The starting design was a nanobody that lay against a largely helical face of a DUF922 domain-containing protein from Lysobacter, using all three CDRs and part of its framework. Every binding effect described here is a prediction drawn from computed structures, and nothing was measured.

Target: MRRRGRALRLLGAVGVGFLAAPVSADAGVDVDDSVEHYVVTGDDARQWQAAMQAHGPRDPVSGLTYSGFTRWHVTWSWDTYPLADGDCQLGGHRVHVEVVVRLPEWSGRTAASGPLRREWDALYARLRAHEALHRDNALAAARALDAMLAGMDAPIPCAGARKRIDREARDLLARFREEDRRLDRETRHGRVEP

Starting nanobody: QVQLVESGGGLVQAGASLRLSCAASGSIFNSRYDFMGWYRQAPGKQRELVAAIFLDSGYANYADSVKGRFTISRDRAKNMVYLQMNSLKPEDTAVYYCNFLSVSGDKVYNSWGQGTQVTVSS

Backbone model:
């Protein structure tokens, strides 16, 4: 099915199911993002920090606990269409990114004094803004991978194609993993936390 | 490194058209993965991709909500990217941000403009 849509050079607007140009509707990025909260207790900034250290998200790689944390994961797939000469034509591809942002939620907020509530809200806003940088990076990673797969228009040898493409994808994504680390270094993650 | 200046926003009626422009200053790295694009953010929502174009290949990618209505294009000689927005809907109301991404060597370079408001009234 996808081989015919690619090989026939169909106009994208023609309205027959298999001839309606299998538009790049299967190409592109599907995004699944969410925010999860963990409970923070306490009556001042010192107690809040202690609660975040005790109950905050833990990075499984470093073992460190953070006040806010963004985890993301990219998956990808594509179709191949064998050609007569041992080459493969790549067809439609799909990229999916899951992003989970974890942020604190102060249990005492509604009962707190106005000044204390404002202090918490300022802290929360800074944490959320920082994690948004990581979310933006995750989306950029998925888009870069989408472009990499879309750029593979020419036939390639079927032998070793999956291993080579998967390696290129992992190498590309690793650059965005390093960008996450750079974002934390440049924003001085620990220095702007309460 | 790269500075981005958006223009072309405004207030329009549903069904109207607008064209956004983004001028980039600075070096374009000639990476296979250099792209410019448009994101948008409505009040209370997270920023979402609208359209992106890869500067070397011209490959363009669109959010499903804008396919067939919006067209992204580039002028490499002028380091400009344009978003033609046709058949505008109230749901398109947002601040639109130009974005430049480059993956060069082992580094990612990601730059954002200041944003331009688009408001579509019913």
């Amino acid at each position: 099915m996808r081989r015919r849509g690619r090989a026939l050079r169909l106009l994208g607007a023609v309205g027959v199911g298999f001839l309606a140009a299998p538009v790049s509707a299967d190409a592109g990025v599907d995004v699944d993002d969410s925010v999860e909260h963990y409970v923070v207790t306490g009556d001042d900034a010192r107690q809040w920090q202690a609660a975040m250290q005790a109950h905050g998200p833990r990075d499984p790689v470093s073992g460190l606990t953070y006040s806010g944390f963004t985890r993301w994961h990219v998956t990808w797939s594509w179709d191949t269409y064998p050609l007569a000469d041992g080459d493969c034509q790549l067809g439609g591809h799909r990229v999916h990114v899951e992003v989970v942002v974890r942020l604190p939620e102060w249990s005492g907020r509604t009962a707190a004094s106005g000044p204390l509530r404002r202090e918490w809200d300022a802290l929360y806003a800074r944490l959320r803004a920082h994690e948004a940088l990581h979310r933006d990076n995750a989306l950029a990673a998925a888009r870069a991978l989408d472009a990499m797969l879309a750029g593979m228009d020419a036939p390639i040898p079927c032998a070793g194609a999956r291993k080579r493409i998967d390696r290129e994808a992992r190498d590309l994504l690793a650059r965005f993993r390093e960008e996450d680390r750079r974002l934390d270094r440049e924003t001085r993650h620990g220095r702007v936390e309460p | 490194q790269v500075q981005l200046v958006e223009s072309g926003g405004g207030l329009v009626q549903a069904g109207a058209s607008l064209r956004l422009s983004c001028a980039a200053s600075g070096s374009i790295f000639n990476s296979r993965y250099d792209f410019m694009g448009w994101y948008r953010q409505a009040p209370g929502k997270q920023r979402e991709l609208v359209a992106a174009i890869f500067l070397d290949s011209g490959y363009a990618n669109y959010a499903d909500s804008v396919k067939g209505r919006f067209t992204i294009s580039r002028d490499r000689a002028k380091n400009m990217v344009y978003l033609q927005m046709n058949s505008l809907k109230p749901e398109d109301t947002a601040v639109y941000y130009c974005n430049f991404l480059s993956v060069s060597g082992d580094k990612v370079y990601n730059s954002w403009g200041q944003g331009t408001q688009v408001t579509v009234s019913s």

Residues are numbered sequentially along each chain, without an antibody numbering scheme. The binder's framework residues Q46, R47 and W112 met the target's R135 and D136, with R47 and D136 forming a salt bridge, while the binder's L49 leaned on target R143. In CDR2, F54 rested on target A147, and Y59 and N61 hydrogen-bonded to target D146. Y33 in CDR1 reached the target's M148 and L172, and CDR3 covered the patch around target R175 and F176.

The first round tried V103->Y in CDR3, which was predicted to bind far worse. The valine had nestled against the target's L172, R175 and F176. With tyrosine there was no reliable pose to inspect, but a long aromatic side chain probably could not fit where a short, branched one had sat. The starting sequence remained the working design.

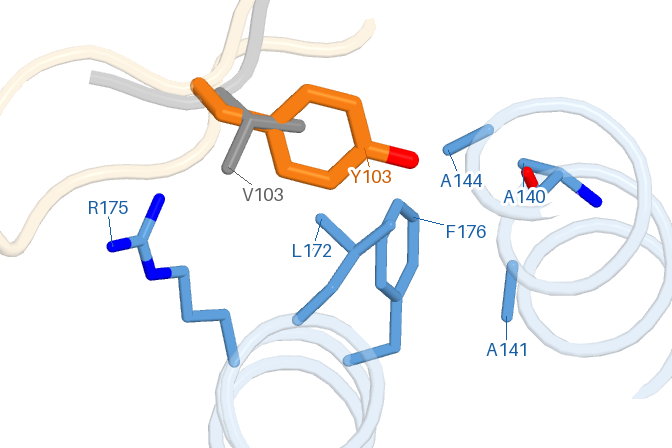
V103->Y is overlaid on the earlier pose near target L172, R175 and F176, with the old side chain gray, the new one orange and target residues blue. Dashes in these pictures mark polar contacts in a single prediction; the text counts only contacts that most of the models share.

Next came N61->I in CDR2, and by the model this nanobody was much less likely to bind. The asparagine had hydrogen-bonded to the target's R143 and D146, and no trustworthy complex emerged without it. Isoleucine is similar in size but has no polar group, so it may have left those charged residues poorly satisfied. Asparagine stayed.

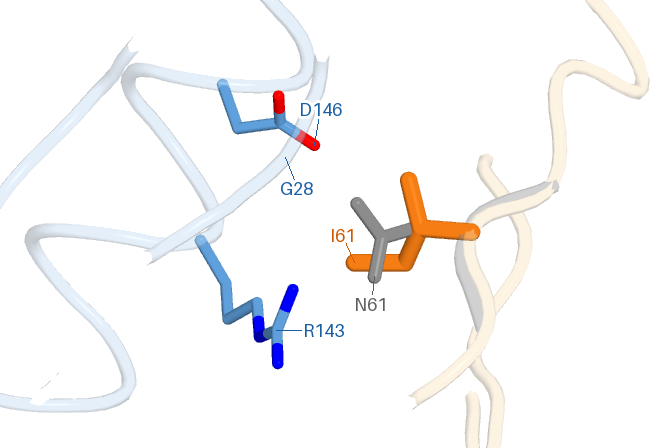
N61->I is overlaid on the earlier pose beside target G28, R143 and D146.

With F35->T in CDR1, the nanobody was predicted to bind far better. The phenylalanine had made no consistent contact with the target, whereas the threonine hydrogen-bonded to target R143. The binder's Y39 and N99 also gained hydrogen bonds to that arginine, and its N61 came to rest against target G28.

An arginine's guanidinium group can donate hydrogen bonds in several directions, so it suits a site lined with oxygen atoms. Removing the ring plausibly made room for such a site while the new hydroxyl helped to line it. T35 became part of the working design.

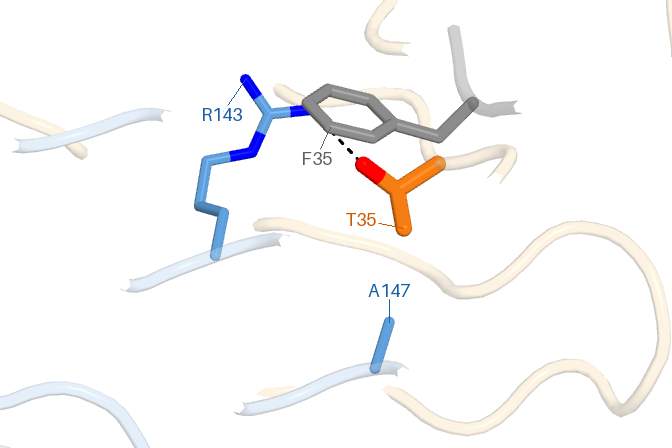
F35->T is shown with target R143 and A147.

The replacement A60->V in CDR2 left the nanobody about as likely to bind as before, by the model. Although this position lies between the binder's contacting residues Y59 and N61, neither alanine nor valine touched the target consistently. The extra methyl groups apparently had nothing to offer the interface, and alanine was retained.

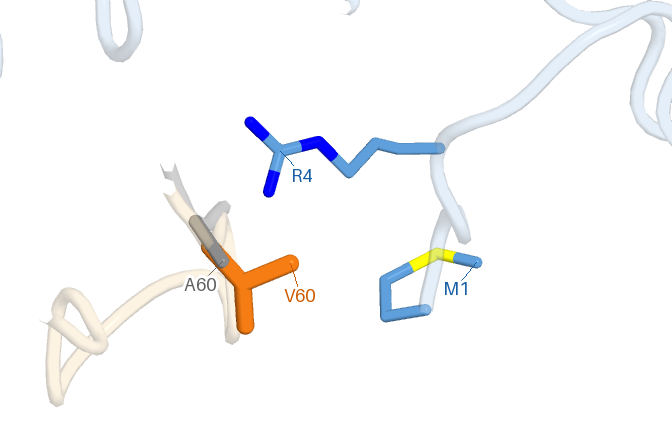
A60->V is shown with target M1 and R4.

The following round made L101->Y in CDR3, giving a design predicted to bind much worse. In the working design, this leucine fitted among the target's A140, R143, A144 and F176. Alanines on a helix leave a shallow hollow between larger neighbors, which a leucine can cover well. The tyrosine variant could not be placed with confidence, and either its bulk or its hydroxyl could have been responsible. It was dropped.

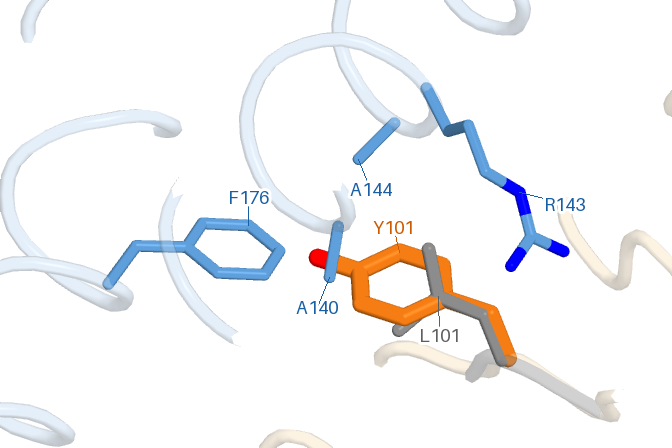
L101->Y is overlaid on the earlier pose among target A140, R143, A144 and F176.

L101->F was also far less likely to bind, by the model. Leucine's contacts with the same target hollow again gave way to an uncertain pose. Since phenylalanine is tyrosine without the hydroxyl, that group alone could not explain the previous result. The size and flat shape of the ring were the likelier problem, and leucine was kept.

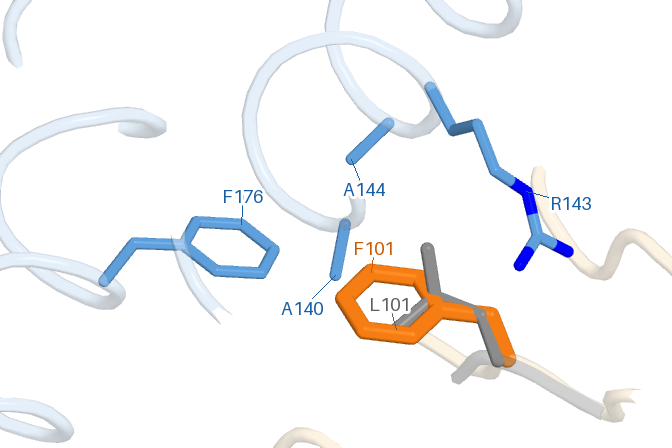
L101->F is overlaid on the earlier pose among target A140, R143, A144 and F176.

Back in CDR2, F54->I was predicted to bind better. In the working design the phenylalanine only grazed the target's A147 and G151, whereas isoleucine packed against A147. The binder's Y33 gave up target L172 and gained A147 and G151, and its T35 added a hydrogen bond to target R143 involving the backbone.

Alanine and glycine make this stretch of the target helix quite flat. A smaller aliphatic side chain may have let the neighboring binder residues settle closer to it. I54 was carried forward alongside T35.

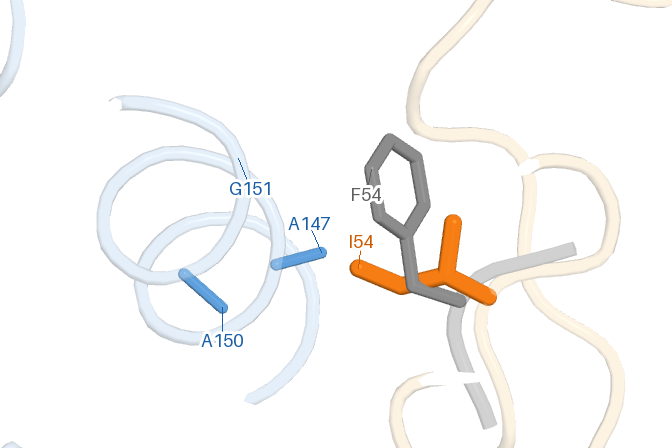
F54->I is shown with target A147, A150 and G151.

When T35->V was tried, the design was predicted to bind worse. Threonine's hydrogen bonds to target R143 disappeared, and valine merely brushed target A147. The binder also lost the packing of A52 on target R143 and the hydrogen bond from Y59 to target D146, although its N61 picked up one to the backbone of target A27.

Valine has nearly the shape of threonine, with a methyl in place of the hydroxyl. The comparison suggested that the hydroxyl itself mattered, beyond any room made by removing the original phenylalanine. The working design kept T35.

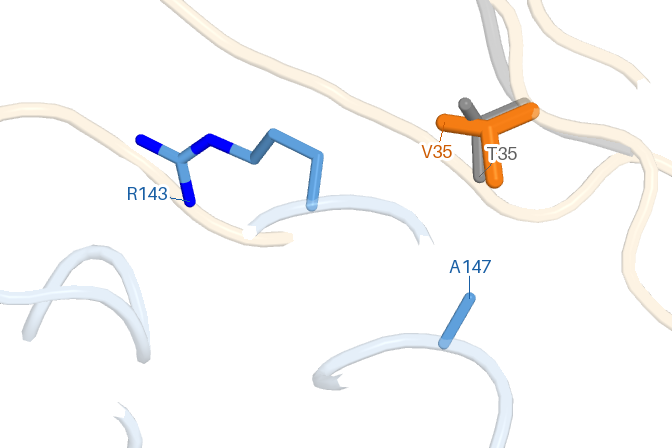
T35->V is shown with target R143 and A147.

S31->N in CDR1 made no real difference to predicted binding. Neither side chain had a lasting contact with the target, as might be expected for a swap of small polar residues away from the interface. The binder's N99 gained a backbone hydrogen bond to target R143, but this brought no clear benefit, and serine stayed.

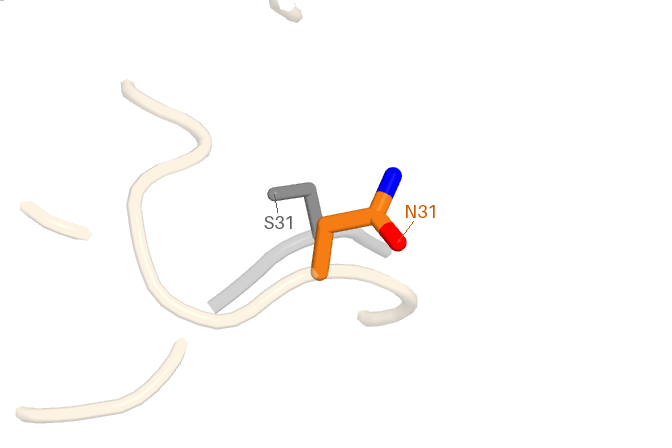
S31->N is shown with no target residue close enough to be drawn.

By the model, N99->K at the base of CDR3 made the nanobody much less likely to bind. The asparagine had been a hydrogen-bond partner of target R143, and the lysine variant had no dependable pose. Lysine lacks the amide oxygen that can accept a bond from arginine, and it would bring a longer, positively charged side chain close to another positive charge. Either could account for the loss, and N99 was retained.

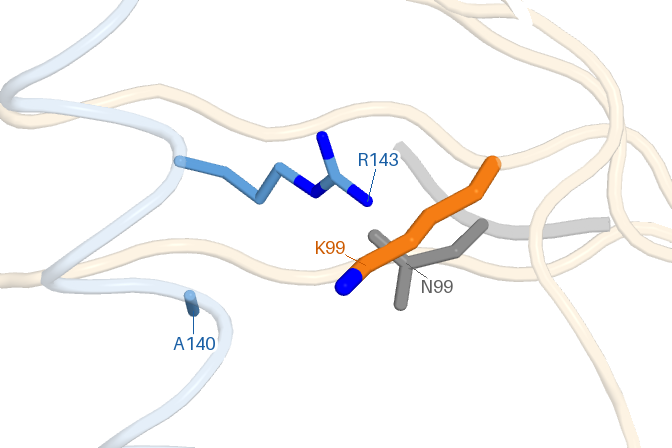
N99->K is shown with target A140 and R143.

Another round tested L101->W, which was predicted to bind far worse than the working design. Where leucine had packed against the target's A140, R143, A144 and F176, tryptophan produced no convincing arrangement. Its double ring is larger than either aromatic already tried there, which fitted the idea of a hollow with little spare room. It was not adopted.

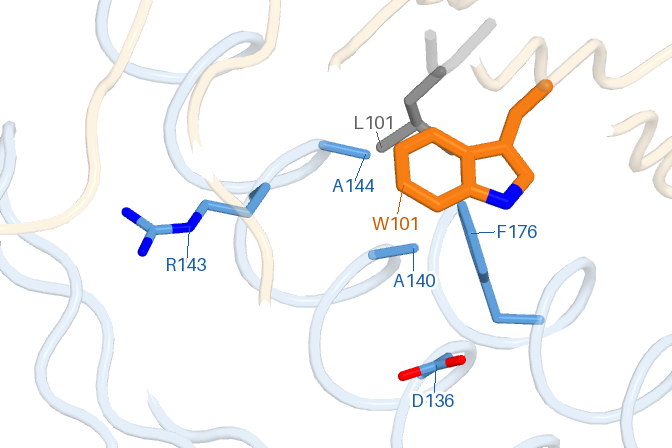
L101->W is shown with target D136, A140, R143, A144 and F176.

G37->S, at the end of CDR1, was less likely to bind, by the model. The glycine had only just touched target R143, and the serine made no stable contact at all. Meanwhile, the binder's T35 lost its hydrogen bonds to that arginine and its A52 stopped packing against it.

Glycine's value here was probably the space it left open. Even a small side chain able to hydrogen-bond seemed to disturb the way the arginine was held, so the working design kept G37.

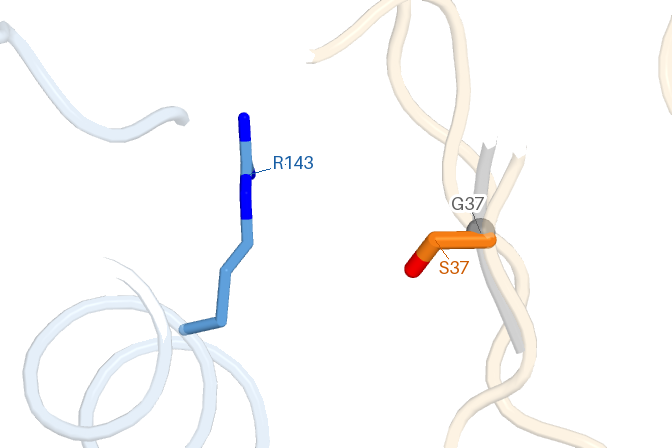
G37->S is shown with target R143.

After Y33->Q in CDR1, the nanobody was predicted to bind much worse. Tyrosine had lain across the target's A147, M148 and G151, while glutamine found no regular partner. The binder shifted on the target, and its Y59 lost the hydrogen bond to target D146. A broad ring can cover a flat, nonpolar piece of helix in a way a flexible amide cannot, so the tyrosine may have helped to fix the whole orientation. Y33 stayed.

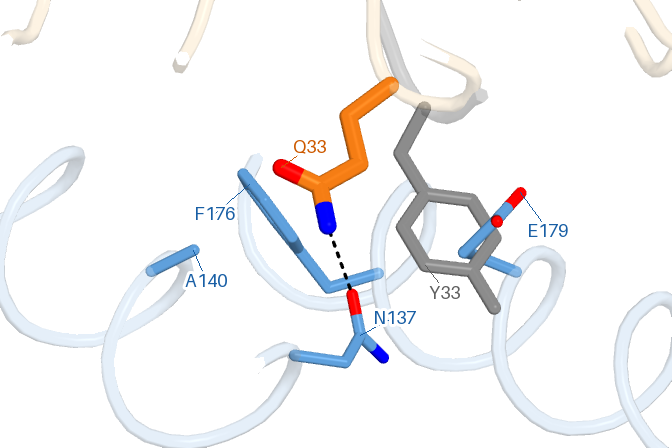
Y33->Q is shown with the old binder overlaid on the new pose, together with target N137, A140, F176 and E179.

The round with I54->L gave a design predicted to bind about equally well. Isoleucine's packing on target A147 was exchanged for light contact with the target's A147, A150 and G151. The position seemed tolerant of where the side chain branched, and with nothing gained, isoleucine remained.

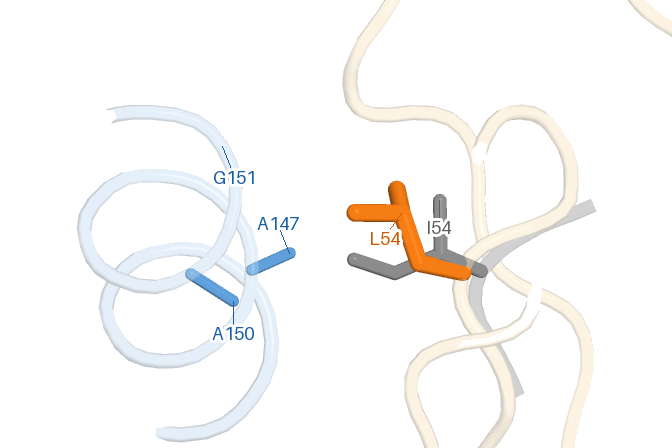
I54->L is shown with target A147, A150 and G151.

For I54->V, the modeled likelihood of binding was again essentially unchanged. Valine packed on target A147 as isoleucine had, though the binder's Y33 lost touch with target G151. With three aliphatic residues performing alike, the earlier gain probably owed more to exchanging the ring for something compact than to any special fit of isoleucine. The working design kept I54.

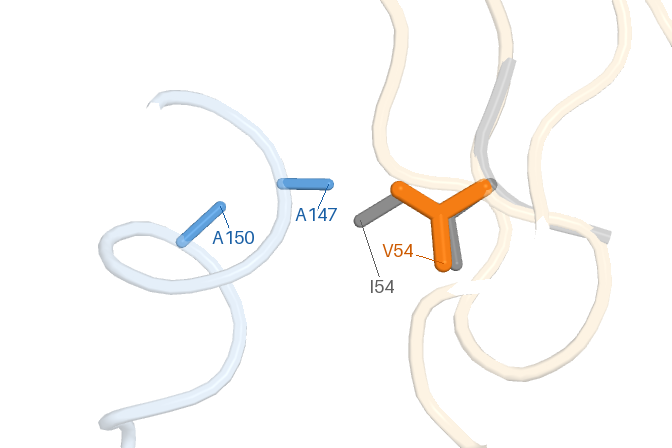
I54->V is shown with target A147 and A150.

L101->R was far less likely to bind, by the model. Leucine's seat among the target's A140, R143, A144 and F176 was lost, with no credible pose in its place. Arginine would put a positive charge into a mostly nonpolar hollow beside target R143. It is also larger than leucine, as were all the other replacements here, so crowding remained the simplest shared explanation. Leucine was retained.

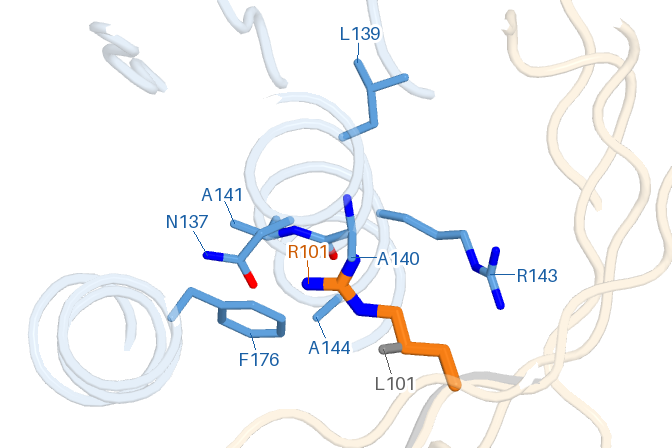
L101->R is overlaid on the earlier pose near target A140, R143, A144 and F176.

The best design overall was F35->T/F54->I. It had a confidently modeled interface and was predicted to bind far better than the starting nanobody.

Final nanobody: QVQLVESGGGLVQAGASLRLSCAASGSIFNSRYDTMGWYRQAPGKQRELVAAIILDSGYANYADSVKGRFTISRDRAKNMVYLQMNSLKPEDTAVYYCNFLSVSGDKVYNSWGQGTQVTVSS

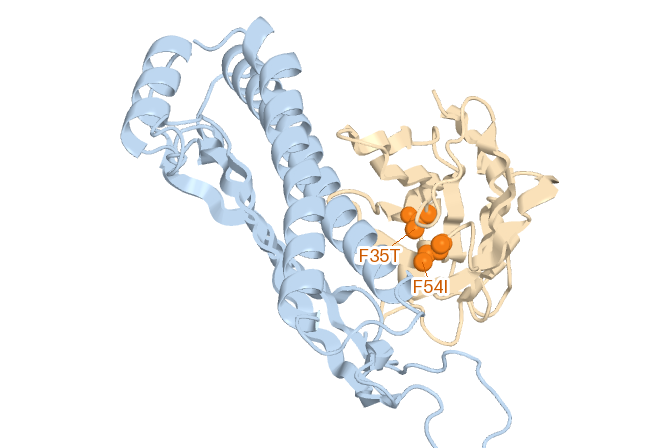
The final complex is shown with the target pale blue, the binder pale orange and the side chains that differ from the start as orange spheres.

For this target, the predictions favored a roomy, neutral, polar site around its R143. The binder's T35, Y39 and N99 supplied hydrogen bonds, L49 and A52 packed against the arginine, and G37 appeared to leave it space. Nearby, target D146 was met by the binder's Y59 and N61. The binder's R47 salt bridge to target D136 and its CDR3 contacts through G105 and V108 were also present in the final complex, though no replacement tested them.

On the nonpolar surfaces, the predictions favored a close match of size: leucine at binder position 101 against target A140, A144 and F176, valine at 103 against target L172, R175 and F176, and isoleucine, leucine or valine at 54 near target A147. Tyrosine at binder position 33 suited the flat patch at target A147, M148 and G151. The binder changes to avoid, by the model, were larger side chains at 37, 101 or 103, phenylalanine at 35 or 54, lysine at 99, loss of the ring at 33, and nonpolar substitutes for the hydrogen-bonding groups at 35 and 61.